The target is a cytochrome c domain-containing protein from Alphaproteobacteria.

Target sequence: MMDKLRSFVVLAAVALGAGAVEAQEFPEGEKIYQKVCRNCHGPKARGVGSFPKLVGFSAEYLADRLKQYRAGETVGPNSALMKPVSVKLSDEEIQDLAGYVANTFP

Starting nanobody, numbered sequentially: QVQLQESGGGLVQAGGSLRLSCAASGSTSGITMMGWYRQAPGKQRELVAVITDAFIFYADSVKGRFTISRDNAKNTVYLQMDSLRPEDTAVYYCNALNLDDESEQYWGQGTQVTVSS

Predicted starting complex, target first:
Amino acid sequence: MMDKLRSFVVLAAVALGAGAVEAQEFPEGEKIYQKVCRNCHGPKARGVGSFPKLVGFSAEYLADRLKQYRAGETVGPNSALMKPVSVKLSDEEIQDLAGYVANTFP
Amino acid sequence: QVQLQESGGGLVQAGGSLRLSCAASGSTSGITMMGWYRQAPGKQRELVAVITDAFIFYADSVKGRFTISRDNAKNTVYLQMDSLRPEDTAVYYCNALNLDDESEQYWGQGTQVTVSS
Repeated sequence: MMDKLRSFVVLAAVALGAGAVEAQEFPEGEKIYQKVCRNCHGPKARGVGSFPKLVGFSAEYLADRLKQYRAGETVGPNSALMKPVSVKLSDEEIQDLAGYVANTFP
Repeated sequence: QVQLQESGGGLVQAGGSLRLSCAASGSTSGITMMGWYRQAPGKQRELVAVITDAFIFYADSVKGRFTISRDNAKNTVYLQMDSLRPEDTAVYYCNALNLDDESEQYWGQGTQVTVSS
């Protein structure tokens, strides 16, 4: 008389939370920043001399400014340099770059 | 510290050519950008050309007439200026950005370029 249980409905439980992927939210933005942008804005985005800081800006502000530069607008003494940097960026790259900068250098 | 020394300025007639050089010395391993600015009498200093590992830039007013280049072994940047016009008359300043410790912007003392009509 042995009933075993079986009810192991172990169900499921598997929800092992799994998010083992927290390494970077903005991998393409980081790549672009480290290869291109840091040459003038610095490794910590604090600016260098007449090249402005990027710390303390929202991702929306940074993305909008990158779109302005891609369109050829200028707003300051060195901002014409931003056209060759930005003209090849897709909208998705701009969003990832702006997100990277805003979240890495708050 | 970095020191920048410009050379190659002078007087030239319109349509002529000059080649500017800027040699960097001192602690140069962190230099990521070199470039040329110019300032005409009574005007604000304006960007002329920039060279980095990632790109080259020219101001619209000099595009097609000026060429920036560099010799990394000598830490020297050059500005070849062709088809010179009187409006190119200015003091030309070399500029470098150094991202080692304390990130700094360095300027040379300037070299005069005068283009007579």

Every structure and effect on binding described here is computed rather than measured.

Would the S103P/Q105E variant be a stronger or a weaker candidate for binding? In the binder's CDR3, S103 touches target V48, while Q105 meets G49 and hydrogen-bonds to S50, including its backbone. Stronger, the prediction says, and it becomes the current lead. P103 stays on V48, and E105 keeps the hydrogen bonds while reaching F51. Proline may stiffen the loop, and glutamate may accept hydrogen bonds better.

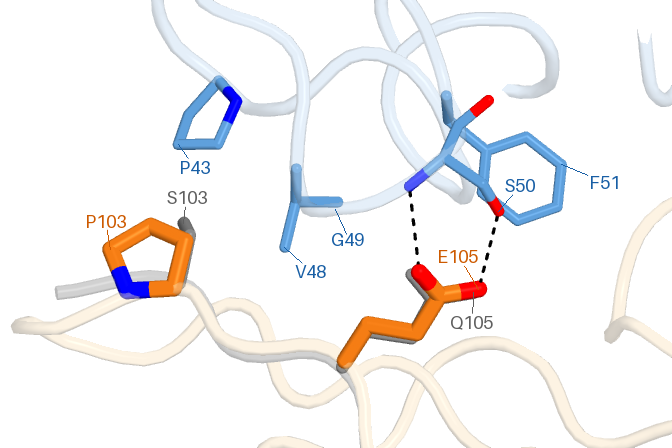
S103P and Q105E beside target V48, G49, S50 and F51, with old side chains gray, new ones orange and the target blue. The close-ups each come from a single predicted structure, whose polar contacts are dashed; the text counts only contacts that most of the models share.

Does F55R/L97F disrupt association? F55 in CDR2 rests on target V36, P84 and V85, and L97 in CDR3 on C40, V48 and F51. Yes, severely, according to the model, which finds no reliable binding arrangement. Charge on one nonpolar patch or crowding on the other could be responsible.

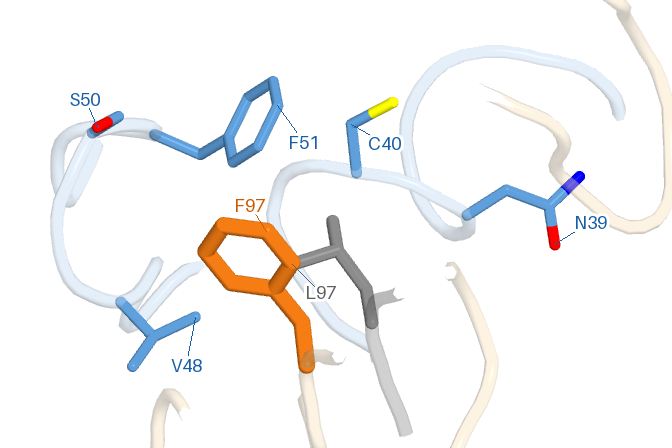
L97F near target C40, V48 and F51.

Should I expect T52N/F57Y/P103T to leave binding intact, or change it? In CDR2, T52 touches target N39 and F57 covers A80, L81 and P84; P103 meets V48. Expect a change, much for the worse. N52 only grazes N39 and C40, Y57 misses P84, and binder F55 loses V36, though T103 keeps V48. The CDR2 face seems to loosen.

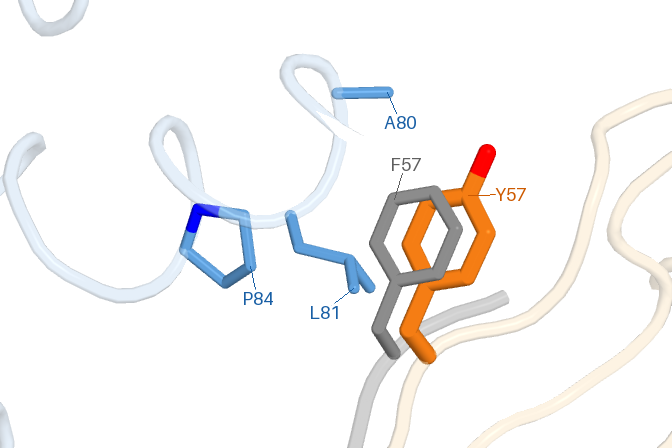
F57Y near target A80, L81 and P84.

Is F55H/L99A a stronger or a weaker candidate? F55 spans target V36, P84 and V85, and L99 in CDR3 touches N39, G42 and V48. Weaker, by prediction. H55 retains only V36, and A99 reaches only C40. A more polar ring and a shorter side chain probably bury less nonpolar surface.

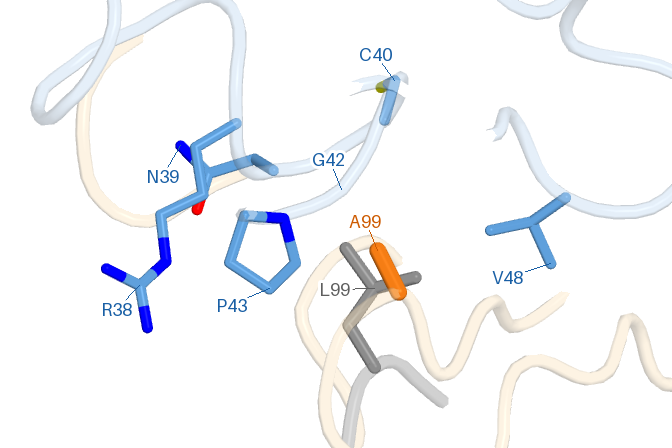
L99A near target N39, C40, G42 and V48.

Does V50I/L97I disrupt association? V50 in CDR2 sits against target L81, and L97 against C40, V48 and F51. Yes, modelled association suffers. Both isoleucines keep those partners, but binder M33 loses C40, F55 loses P84, and framework Y37 loses its hydrogen bond to N78. Even modest reshaping here may displace neighbours.

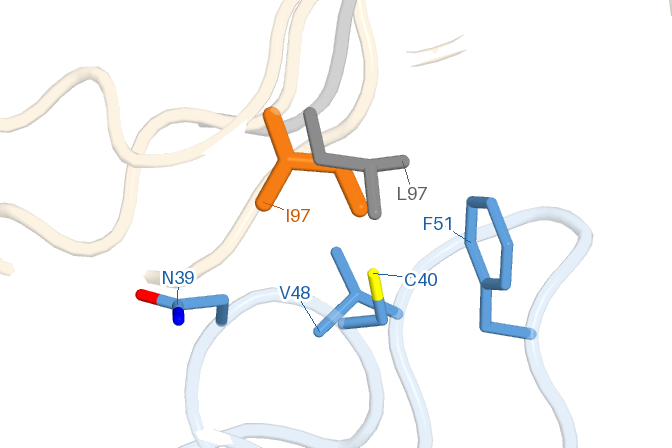
L97I near target C40, V48 and F51.

Should L99I/E105V leave binding intact, or change it? L99 touches target N39, G42 and V48, while E105 lies along G49 to F51, hydrogen-bonded to S50. Change it for the worse, the model suggests. I99 contacts R38, N39, G42 and P43, but V105 touches only V48. Valine's side chain cannot hydrogen-bond, a likely cost.

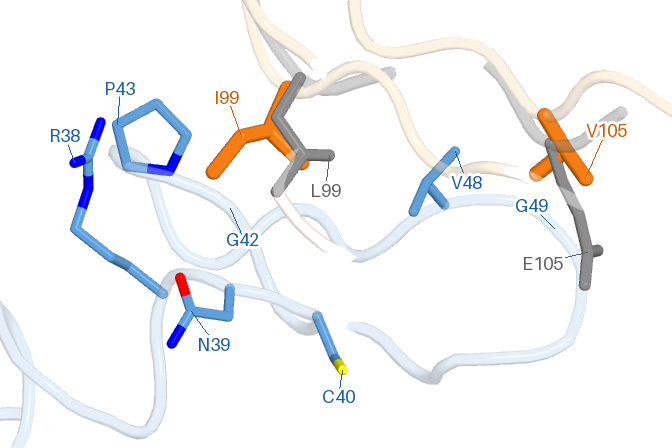
L99I and E105V near target N39, G42, V48 and G49.

Would G30S/A54G/P103T make a stronger or a weaker candidate? G30 in CDR1 has no lasting contact, A54 in CDR2 touches target V36, and P103 touches V48. Far weaker, as computed. S30 stays uninvolved, G54 merely brushes N39, and T103 keeps V48. Binder E105 loses G49 and its bond to the S50 backbone, perhaps because the loop is more flexible without proline.

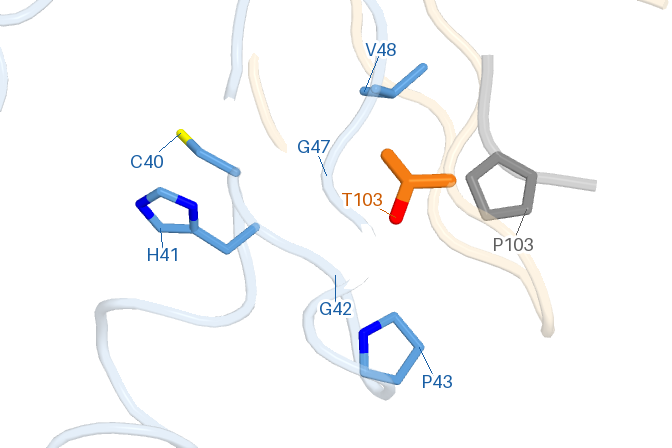
P103T near target G47 and V48.

Does V50T/F55Y/F57L disrupt association? These CDR2 residues together cover target V36, A80, L81, P84 and V85. Yes, the predicted disruption is large. T50 leaves L81, Y55 shifts toward N39 and hydrogen-bonds to the V36 backbone, and L57 moves onto P84 and V85. Binder T32, M33 and A54 also lose packing. One new hydrogen bond apparently cannot replace the lost nonpolar fit.

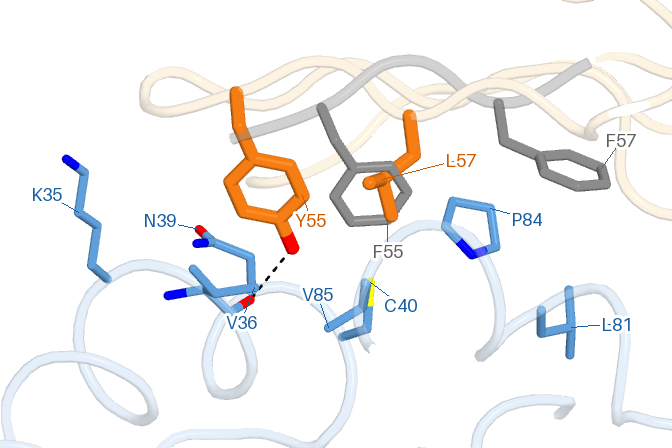
F55Y and F57L near target V36, N39, L81, P84 and V85.

Should I expect E104F/E105M to preserve binding, or change it? E104 in CDR3 skims target V48, while E105 lies along G49 to F51 and bonds to S50. Expect it to become much worse. F104 still only skims V48, and M105 keeps just F51. Added nonpolar bulk seems a poor exchange for the S50 hydrogen bonds.

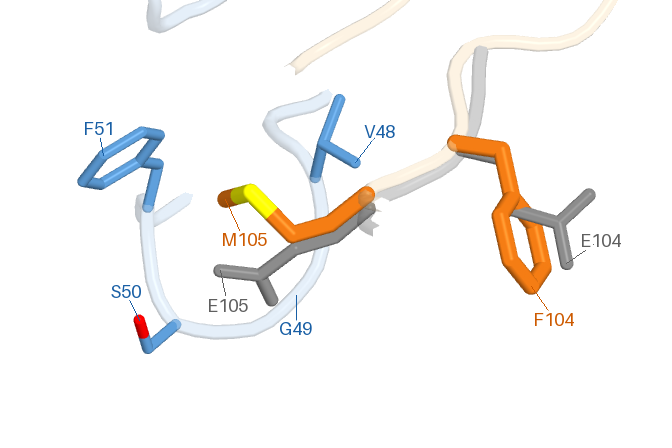
E104F and E105M near target V48, S50 and F51.

Is F57L/N95H/P103D a stronger or a weaker candidate? F57 covers target A80, L81 and P84, N95 in CDR3 grazes F51, and P103 meets V48. Far weaker in the prediction, with no dependable pose. Losing the aromatic ring, enlarging residue 95 or placing charge beside V48 could each contribute.

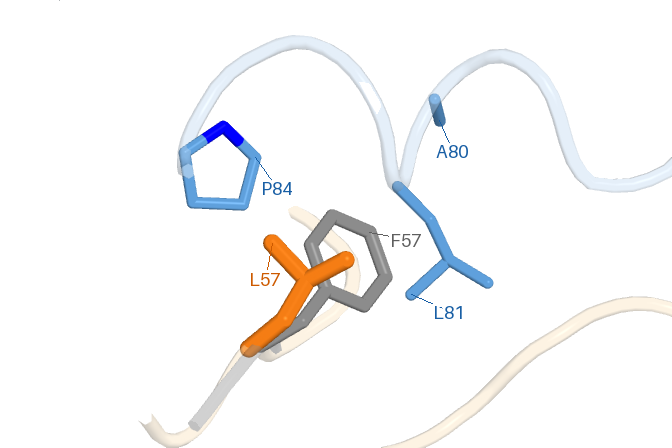
F57L laid onto the earlier design's pose, near target A80, L81 and P84.

Does T52I/E105R disrupt association? T52 touches target N39, and E105 hydrogen-bonds to S50 between G49 and F51. Yes, badly, in the model, which cannot place the binder with confidence. Arginine donates hydrogen bonds where glutamate accepts them, a plausible mismatch, though the bulkier I52 may also matter.

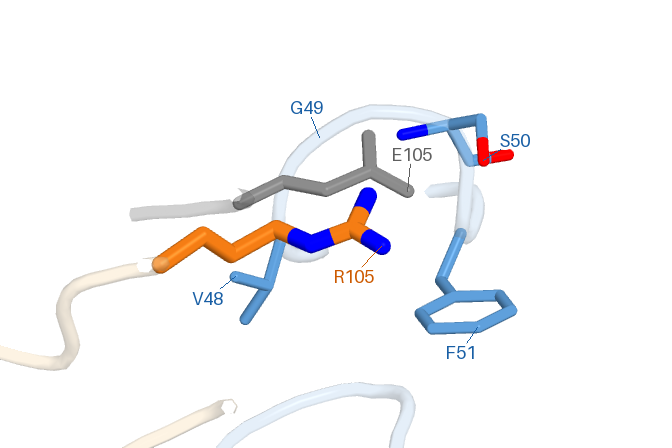
E105R near target G49, S50 and F51.

Should T52K/F57V leave binding intact, or change it? T52 meets target N39, and F57 spans A80, L81 and P84. The computed change is much for the worse. K52 keeps N39, but V57 loses A80, binder T32 in CDR1 loses its packing and hydrogen bond with N39, and A54 loses V36. Lysine may crowd its neighbours while valine covers too little.

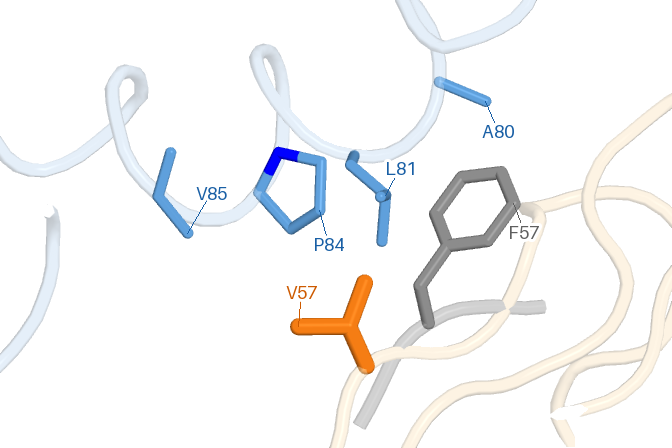
F57V near target A80, L81 and P84.

Would D53P/F57Y be a stronger or a weaker candidate? D53 in CDR2 makes no steady contact, and F57 covers target A80, L81 and P84. Stronger, by prediction, and it becomes the current lead. P53 meets N39 as binder T52 lets go, and Y57 keeps all three partners. Proline may favorably shape the loop. Tyrosine can evidently fit here, so the earlier loss with F57Y probably involved its companion changes.

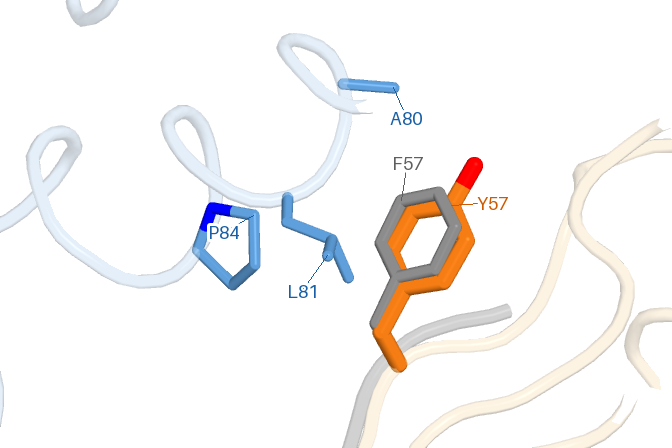
F57Y against target A80, L81 and P84.

Does F55L/L99F/D101E disrupt association? F55 touches target V36, P84 and V85, L99 now touches N39 and P43, and D101 in CDR3 has no regular partner. No, modelled association is promoted, making this the current lead. L55 keeps only P84 and E101 stays free, but F99 spreads over C40, H41, G42, P43, G47 and V48, and binder T52 regains N39. The ring lying across this glycine-containing loop is a plausible, though unisolated, source of the gain.

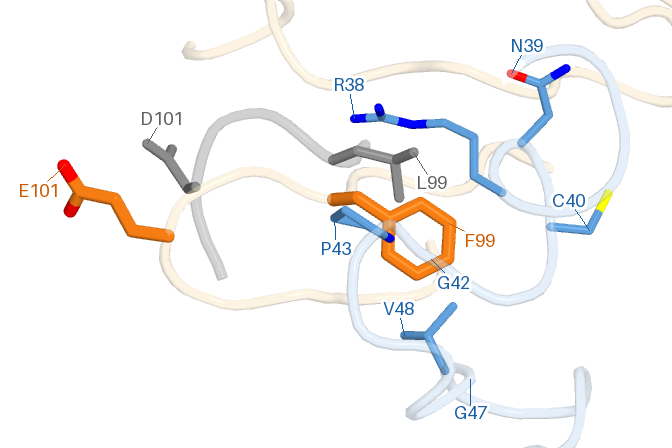
L99F and D101E near target C40, G42, P43, G47 and V48.

Should I expect P53V/E104D to leave binding intact, or change it? P53 now just brushes target N39, as E104 does V48. Expect it to stay about intact; the current lead is kept. V53 grazes K35 and N39, D104 grazes V48, and binder P103 loses V48. Both changed positions seem peripheral, and proline appears dispensable at 53.

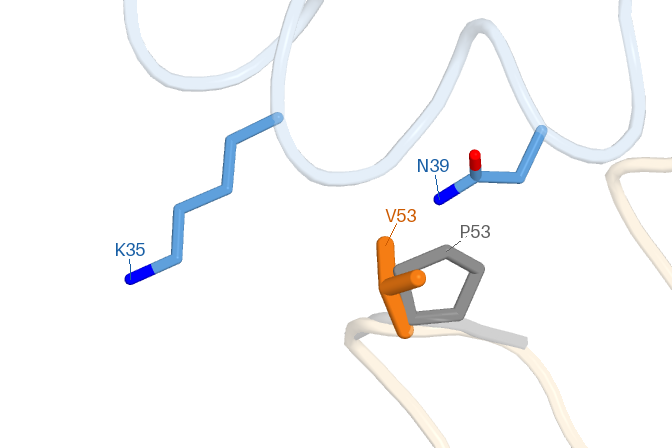
P53V near target K35 and N39.

Is V50I/F99D a stronger or a weaker candidate? V50 touches target L81, and F99 covers C40 to P43, G47 and V48. Far weaker, the model indicates. I50 adds F51, and salt bridges link binder D99, E101 and E102 to target R38, K44 and R46, respectively. However, the ring's packing disappears, binder M33 loses C40, and E105 loses G49 and a bond to S50. The charge pairs apparently cannot compensate.

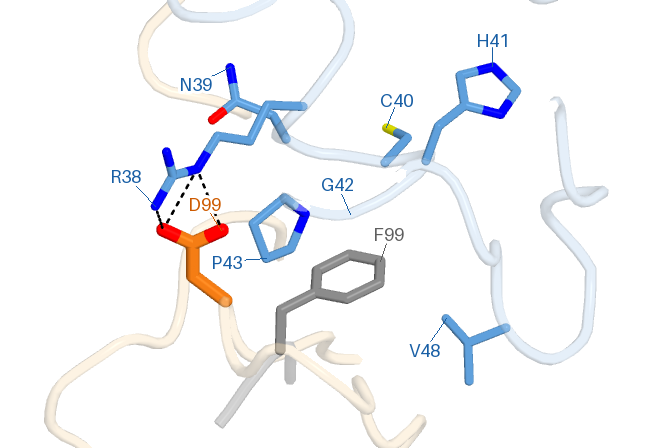
F99D near target R38, C40, G42 and P43.

Does T52V/L97D disrupt association? T52 lies against target N39, and L97 against C40, V48 and F51. Yes, the predicted damage is severe, and no trustworthy pose emerges. Burying aspartate among nonpolar residues is probably costly, although losing the T52 hydroxyl may contribute.

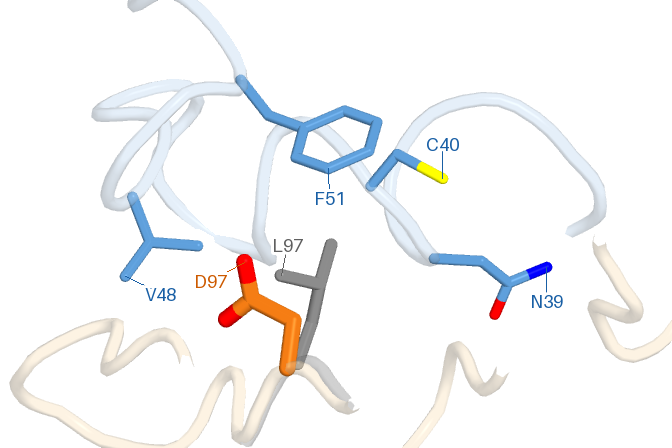
L97D laid onto the earlier design's pose, near target C40, V48 and F51.

Should F99P/E104M leave binding intact, or change it? F99 covers the target loop from C40 to V48, which E104 only skims at V48. Change it for the worse, as computed. P99 retains only G42, M104 stays marginal, and binder M33 loses F51. Proline probably lacks the reach to cover this surface.

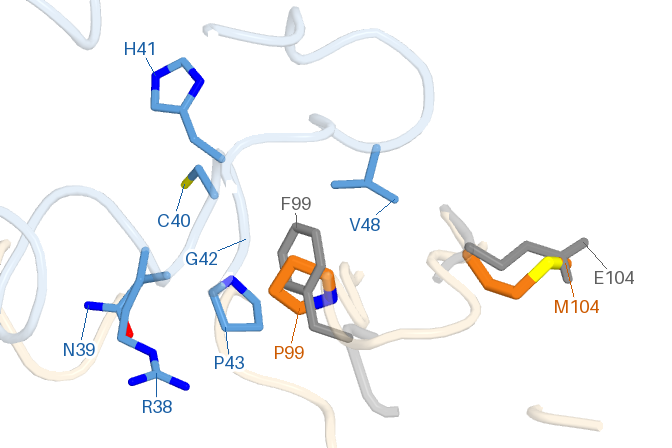
F99P and E104M near target G42, P43 and V48.

Would F99H/E105N be a stronger or a weaker candidate? F99 lies across target C40 to P43, G47 and V48, while E105 meets G49 and bonds to S50. Far weaker, the prediction says. H99 keeps much of the packing and hydrogen-bonds to the C40 backbone, but N105 only brushes V48 and G49. Asparagine may be too short to reach S50, and histidine's polarity may add a cost.

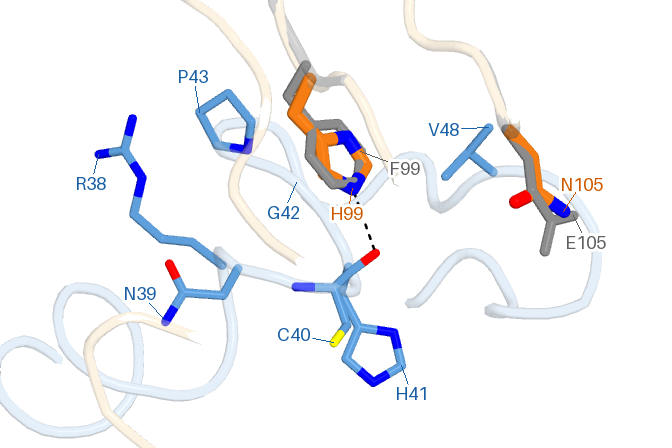
F99H and E105N near target C40, G42, P43 and V48.

The best design is the current lead, carrying D53P/F55L/F57Y/L99F/D101E/S103P/Q105E. It is predicted to bind far better than the start, with a confidently modelled interface.

Final sequence: QVQLQESGGGLVQAGGSLRLSCAASGSTSGITMMGWYRQAPGKQRELVAVITPALIYYADSVKGRFTISRDNAKNTVYLQMDSLRPEDTAVYYCNALNFDEEPEEYWGQGTQVTVSS

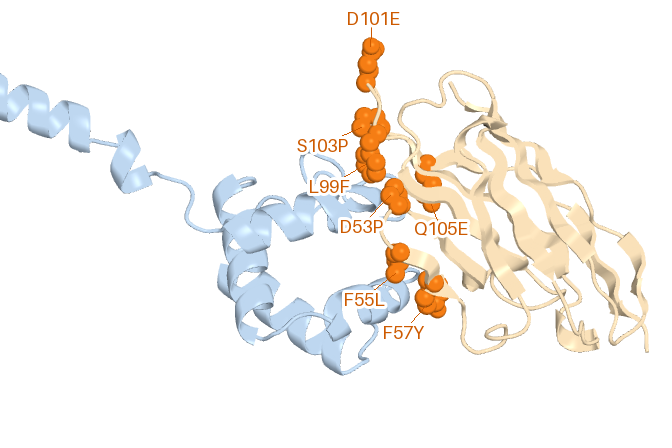
The final complex, with the target pale blue, the binder pale orange and side chains that differ from the start as orange spheres.

Every step combines changes, so individual preferences are inferences. In CDR3, the predictions favor leucine at 97 against target C40, V48 and F51, phenylalanine at 99 across the neighbouring loop, proline at 103 beside V48, and glutamate at 105 bonding to S50. On the target's helices, they favor a compact V50 against L81, A54 against V36, a nonpolar residue at 55 against P84, and an aromatic ring at 57 over A80, L81 and P84. Binder T32 and T52 hold N39, M33 meets C40 and F51, and framework Y37 and L47 engage N78 and L81. Positions 53, 101 and 104 appear more forgiving.

The predictions disfavor charged or reshaped side chains at 97, small or polar ones at 99, polar ones at 55, nonaromatic ones at 57, replacements for V50 or T52, and giving up the S50 hydrogen bonds. New salt bridges or hydrogen bonds do not appear to repay lost packing.